Design review of a minibinder against a Fusarium oxysporum SCP domain protein

The target was an SCP domain-containing protein from the fungus Fusarium oxysporum.

Target sequence: MRFSSYIVSLMAAGAVAAPHNGNWQNGNKNSKVVTKFDSNFGPSYGLSTDQEKAIHLHNEARKAVGNDPLSWDDTLASGAQEWADHLASKGLLKHSQSDDGENLYMGTSDSPYSAAVKAFLAEDSQYNGEAISGSNYMSFGHYTQCVWKYTTKVGMGVSKDSSGTSWVVARYQKPGNIIGEKPY

The starting design was a minibinder of 71 residues: MTKEQALILLEKMIKGAKEIDPDDPQQLSIPPNLTEIAEDMGIMEMLKGFPKTKEESLELLKAAYEKVKSQ

The site centered on a target strand carrying L104, Y105 and M106. Around it lay the target's loop from L92 to H95, helical residues including F120, E123, S139 and H142, and a patch formed by D161, S163, T165 and W167. The binder met this surface with its first two helices and nearby loops.

All structures and outcomes described here were computed rather than measured. Each variant carried one or two replacements and was compared with the incumbent, the best design up to that point, from which it was made.

The predicted effect of K12R+F50I was unfavorable for binding. In the starting binder, K12 on the first helix formed a salt bridge with target D161, hydrogen-bonded to S163 and lay against M106, T165 and W167. Binder loop residue F50 rested on target M138 and S139. The variant could not be placed reliably, and neither replacement could be blamed alone.

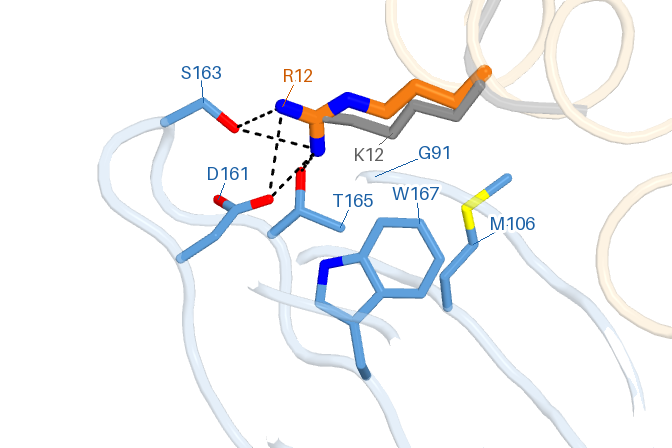
K12R near target M106, D161, S163 and W167, with the old side chain in gray, the new one in orange and target residues in blue. Here and below, any dashes link polar atoms that lie close in one sampled model; some don't hold up in repeat predictions, and the text doesn't count them.

For E19F+E55L, predicted affinity was lower than the incumbent's. Binder E19, on the first helix, had leaned on target L92, while E55 on the third helix had no stable contact. Both replacements traded a charge for a hydrophobic group, but with no dependable model of the complex, the cause remained open.

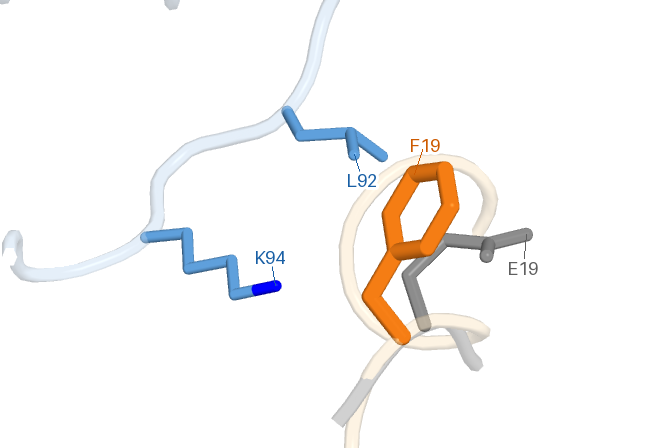
E19F beside target L92 and K94, with the variant laid onto the earlier design's pose.

Q26E+N33T pushed modelled binding upward, and this variant became the incumbent. Binder loop position 26 only grazed target H95 before and after. On the second helix, T33 kept the hydrogen bond that asparagine had made to the target's M106 backbone but gave up its contact with Y105. The binder shifted, bringing its Q5 and L9 against target T108 and its E36 into a hydrogen bond with target Y105. The shorter threonine may have allowed this reseating, although neither replacement was tested alone.

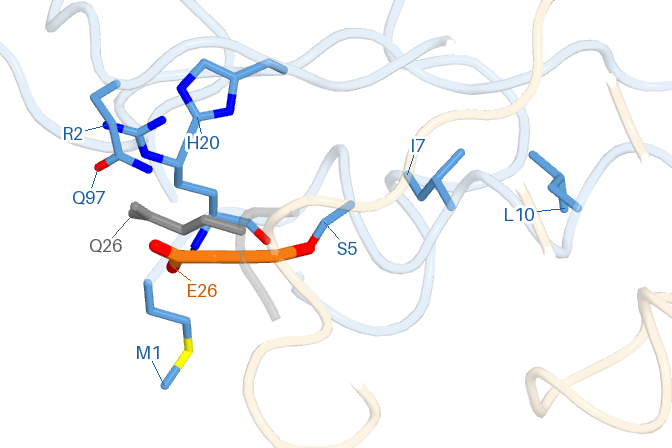
Q26E with target M1, R2, S5 and Q97.

L9M+L47E in the binder was expected to lower affinity sharply. L9 on the first helix had sat against target G107 and T108, whereas binder loop residue L47 had no lasting contact. No reliable bound arrangement emerged. A poorer fit at position 9 or a disturbance of the binder's fold by the new charge could have been responsible.

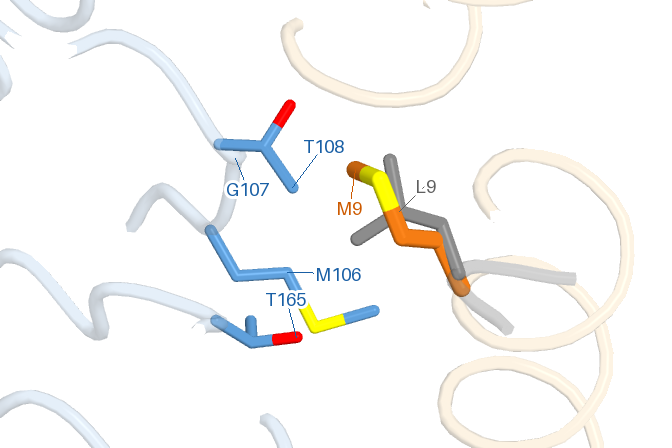
L9M among target M106, G107, T108 and T165.

The computed effect of L28A was neutral for binding, so the incumbent stayed. The leucine in this binder loop had made no consistent contact, while alanine, in a shifted complex, settled against target L93 and K94. Those added contacts brought no evident benefit.

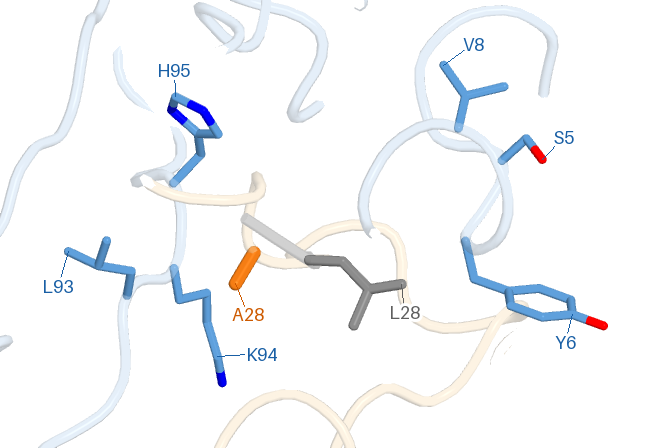
L28A near target L93, K94 and H95.

With I8L+F50M, predicted affinity was similar to the incumbent's, and the pair was not kept. Binder I8 on the first helix had skimmed target S163 and T165, and leucine made fuller contact with S163. As the binder moved, its position 50 exchanged target S139 for M138. Both replacements preserved hydrophobic character, which may explain why the pair was tolerated.

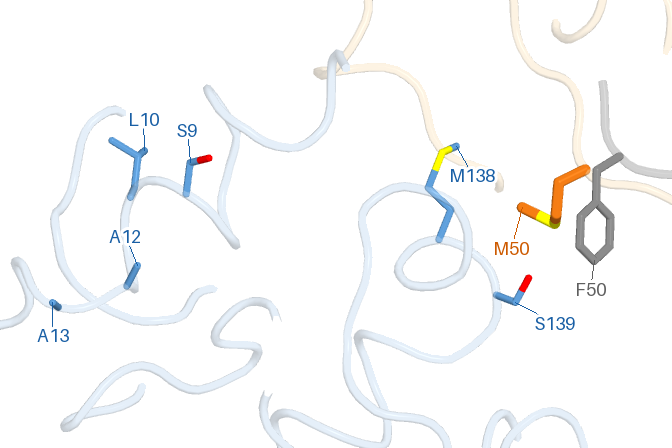
F50M near target M138 and S139.

P32D+F50R drove modelled binding steeply downward. Binder P32 on the second helix had nestled against target A119 and F120, and binder F50 against target S139. The variant had no trustworthy placement. Putting a carboxylate against a nonpolar patch was a plausible cost, but it could not be separated from the effect of the arginine.

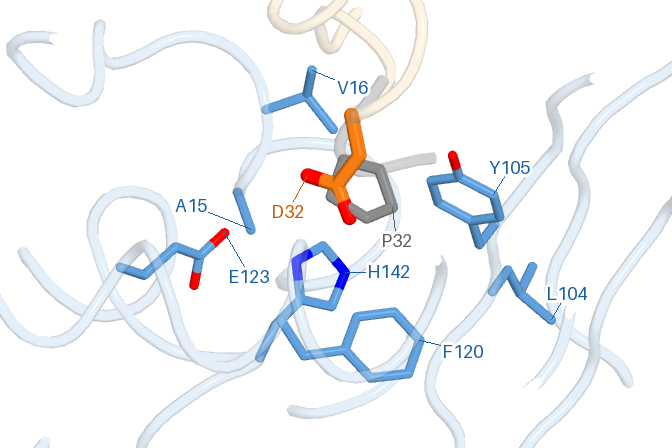
P32D among target L104, Y105, F120, E123 and H142.

I8Q in the binder was expected to reduce affinity greatly. The isoleucine had only brushed target S163 and T165, so its contacts did not explain the loss, and the variant could not be positioned with confidence. Since leucine had been tolerated in a paired replacement, the first helix may need a hydrophobic residue here for its own packing.

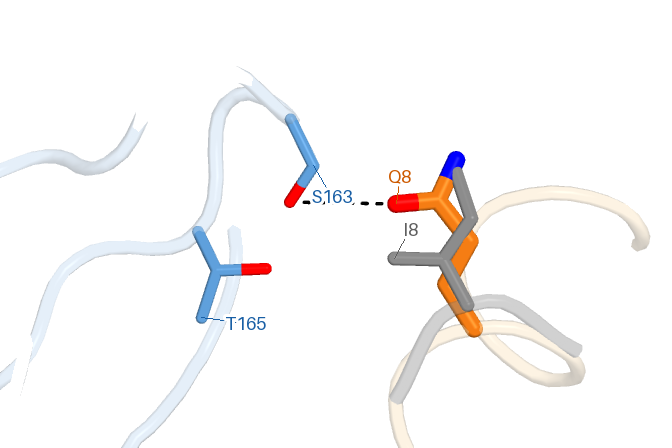
I8Q beside target S163 and T165.

The predicted effect of S29D was strongly favorable for binding, and it was carried forward. Serine in this binder loop had scarcely reached target H95. Aspartate hydrogen-bonded to both H95 and H142, as well as to the backbone of target M1. The binder shifted, with its L9 moving from target T108 to T165 and its L28 meeting target M138. A carboxylate can accept hydrogen bonds through both oxygens, and bridging the histidines was the likeliest source of the gain.

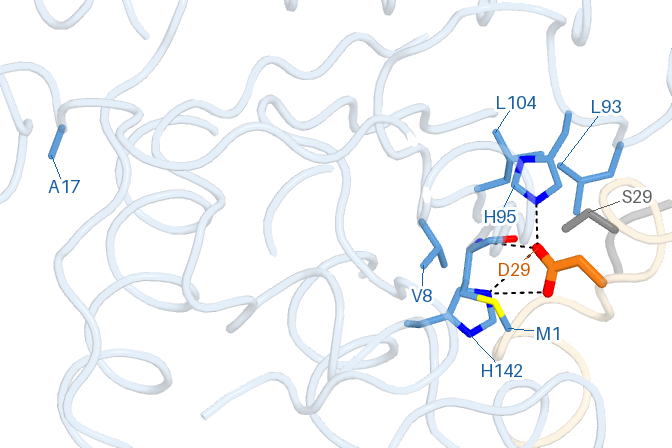
S29D with target M1, L93, H95, L104 and H142.

For P32A, computed affinity was lower than that of the new incumbent. Alanine retained the proline's contacts with target A119 and H142 but no longer reached F120. In the shifted complex, binder D29 gained contact with target L104, while binder K15, L28 and P31 lost their packing against target L92, M138 and L93, respectively. The proline ring probably supplied both a close fit and backbone rigidity.

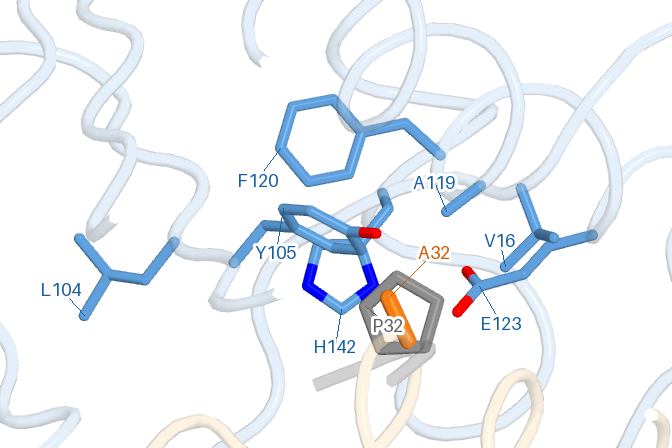
P32A near target A119, F120 and H142.

P31K moved predicted binding upward and joined the incumbent. Proline, early in the binder's second helix, had rested on target L93. Lysine instead formed a salt bridge with target E123 and lay along S139, hydrogen-bonding to its backbone. Binder L9, I20 and Q27 gained packing against target T108, L92 and K94, respectively. The new charge pairing and these contacts apparently outweighed the losses, as binder K12 left target M106 and W167 and binder K15 lost a hydrogen bond to the target's K90 backbone.

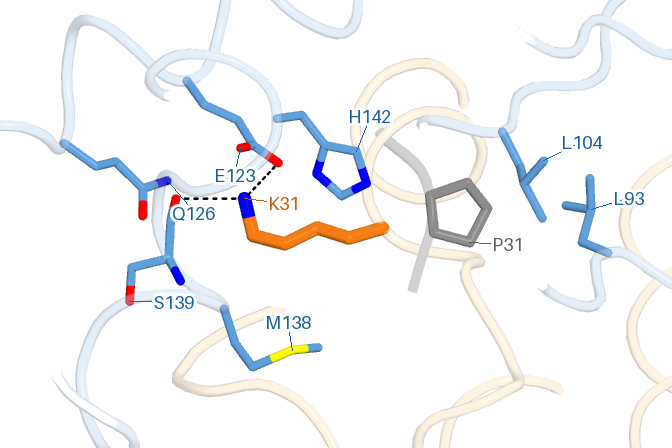
P31K among target L93, E123, S139 and H142.

P32I in the binder was expected to lower affinity substantially. Isoleucine kept the contacts with target A119, F120 and H142 and added Y105 and E123, but binder I20 and I30 came away from target L92 and L93. Touching more of the target locally did not help. Taken with the alanine result, this suggested that the position needed proline's particular shape more than hydrophobic bulk.

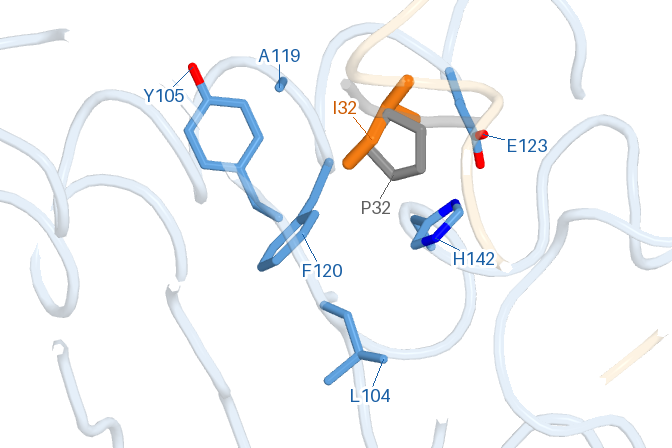
P32I among target Y105, A119, F120, E123 and H142.

The modelled effect of K12D was strongly unfavorable for binding. The lysine's salt bridge to target D161, hydrogen bond to S163 and contact with T165 all disappeared. Aspartate touched target M106 but placed its negative charge near D161, presumably turning an attraction into a repulsion.

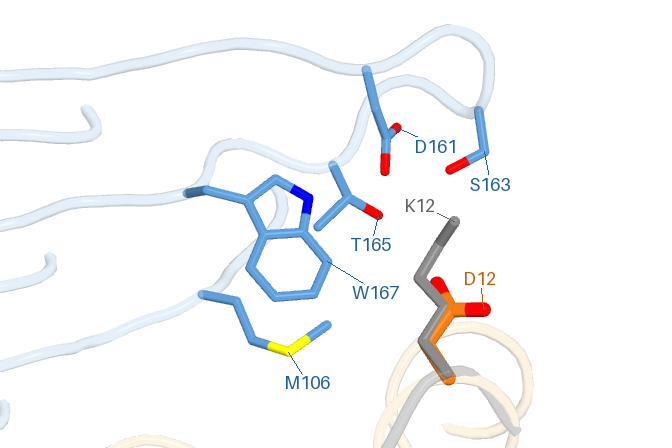
K12D near target M106, D161, S163 and T165.

With K12N+K31W, predicted affinity was far below the incumbent's. Asparagine lay against target M106 and W167 without the salt bridge to D161. Tryptophan made only glancing contact with target E123 and M138, where lysine had bonded to E123 and S139. Binder I30 also lost target L93. Removing both charge pairs probably drove the decline, though the share of each was unknown.

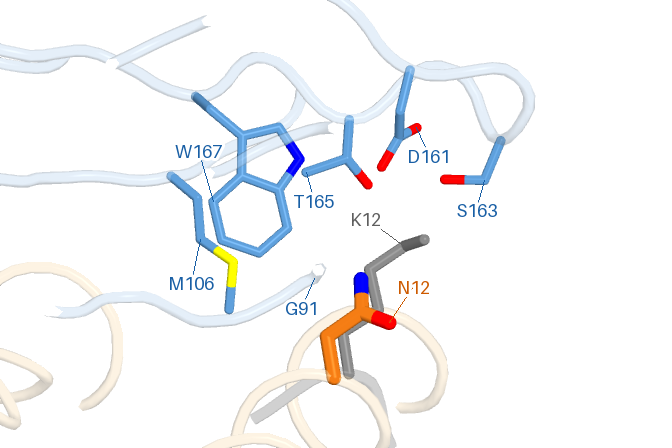
K12N with target M106, D161 and W167.

L28F moved computed binding essentially nowhere and was not retained. Phenylalanine pressed against target L92 and L93, which leucine had hardly touched. Meanwhile, binder I20 lost target L92, and binder D29 lost the packing and hydrogen bond it had by then made with target L104. The gains and losses may have cancelled.

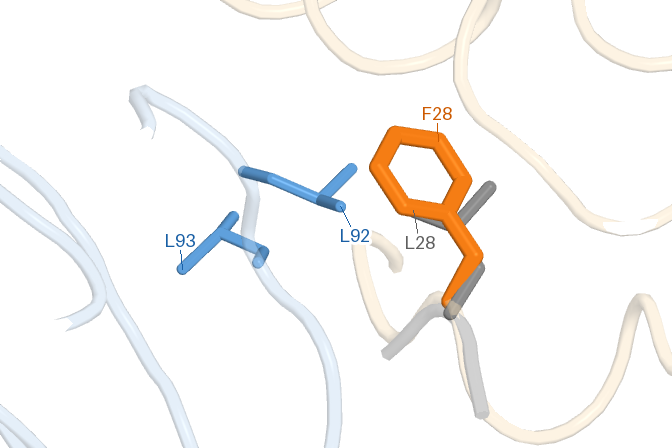
L28F beside target L92 and L93.

D29F+T33S in the binder was expected to weaken affinity severely. Aspartate had hydrogen-bonded to target H95 and H142 and to the backbone at L93 and L104. Phenylalanine lost this whole network and merely brushed target M1, while serine preserved the threonine's contacts with target M106. Binder K12 and K15 recovered earlier contacts, and I20 lost target L92. The pattern pointed to position 29 as the main cost, although D29F was not tested alone.

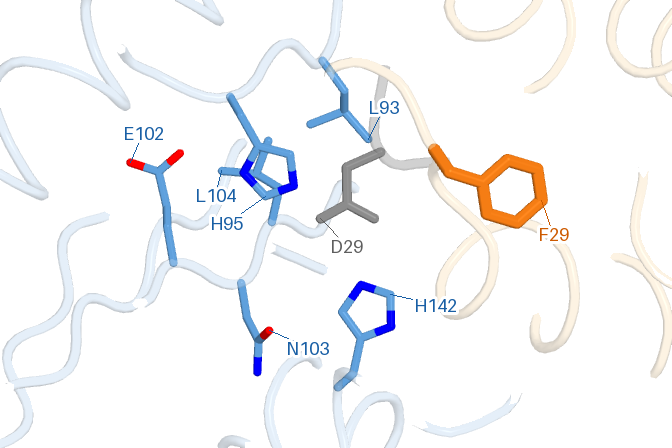
D29F among target L93, H95, L104 and H142.

On its own, K12R had a predicted effect that was unfavorable for binding. Arginine maintained the salt bridge with target D161 but lost the hydrogen bond to S163 and the contact with T165. Positive charge alone therefore seemed insufficient, with lysine's slimmer tip apparently fitting this patch better than a broad guanidinium group.

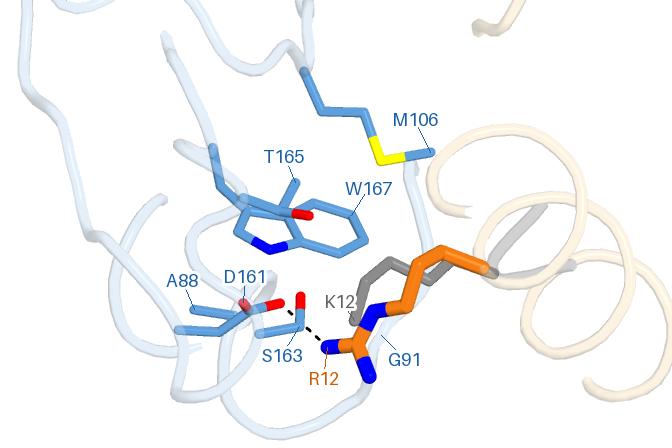
K12R near target D161, S163, T165 and W167.

For E36L, modelled affinity was lower than the incumbent's. Glutamate on the binder's second helix had both lain against target Y105 and hydrogen-bonded to it, and leucine kept only the packing. Binder I30 lost target L93, while binder K12 and E26 gained contacts with target M106 and Y137. The tyrosine appeared to favor a partner able to accept a hydrogen bond.

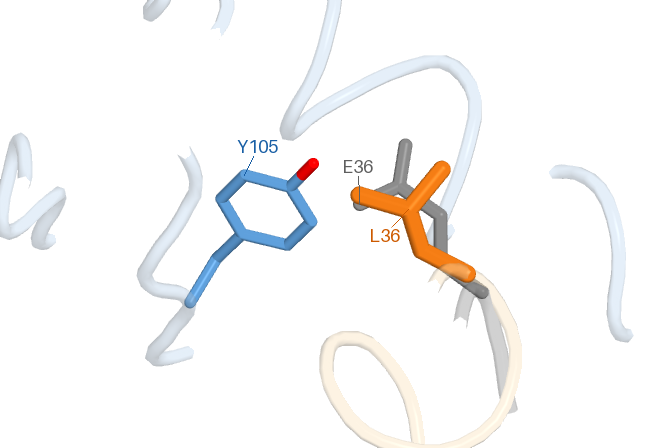
E36L beside target Y105.

The best design overall carried Q26E+S29D+P31K+N33T. It was predicted to bind far better than the starting design, and its interface was modelled with confidence.

Final sequence: MTKEQALILLEKMIKGAKEIDPDDPEQLDIKPTLTEIAEDMGIMEMLKGFPKTKEESLELLKAAYEKVKSQ

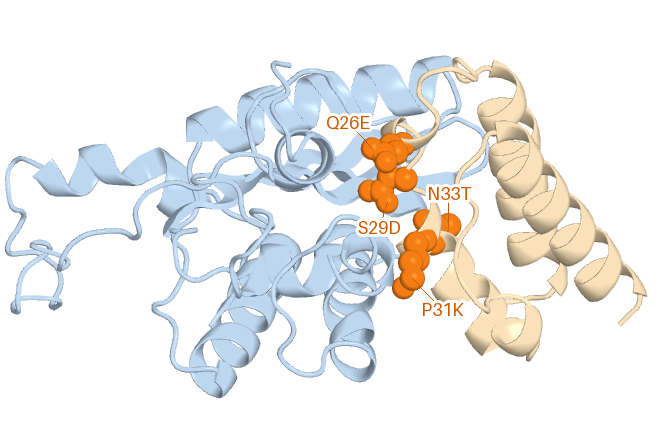
The final complex, with the target in pale blue, the binder in pale orange and side chains that differ from the start as orange spheres.

The predictions favored a binder anchored by the stretch running from its loop into the second helix. Position 29 did best with an aspartate bridging target H95 and H142, position 31 with a lysine reaching target E123 and S139, and position 32 with a proline against target A119 and F120. Threonine at 33, adopted together with E26, bonded to the target's M106 backbone, and glutamate at 36 gave target Y105 a hydrogen-bond partner. On the first helix, the preference was for lysine at 12 facing target D161 and a hydrophobic residue at 8, with binder L9 and M13 covering the target strand around M106.

The predictions argued against acidic or arginine side chains at binder position 12, glutamine at 8, leucine at 36 and the tested substitutes for proline at 32. Large aromatics at 29 and 31 also fared poorly, though only paired replacements tested them. Position 28 accepted both small and large hydrophobic side chains without benefit. Overall, predicted binding gained more from well-placed charges and hydrogen bonds than from added hydrophobic contact.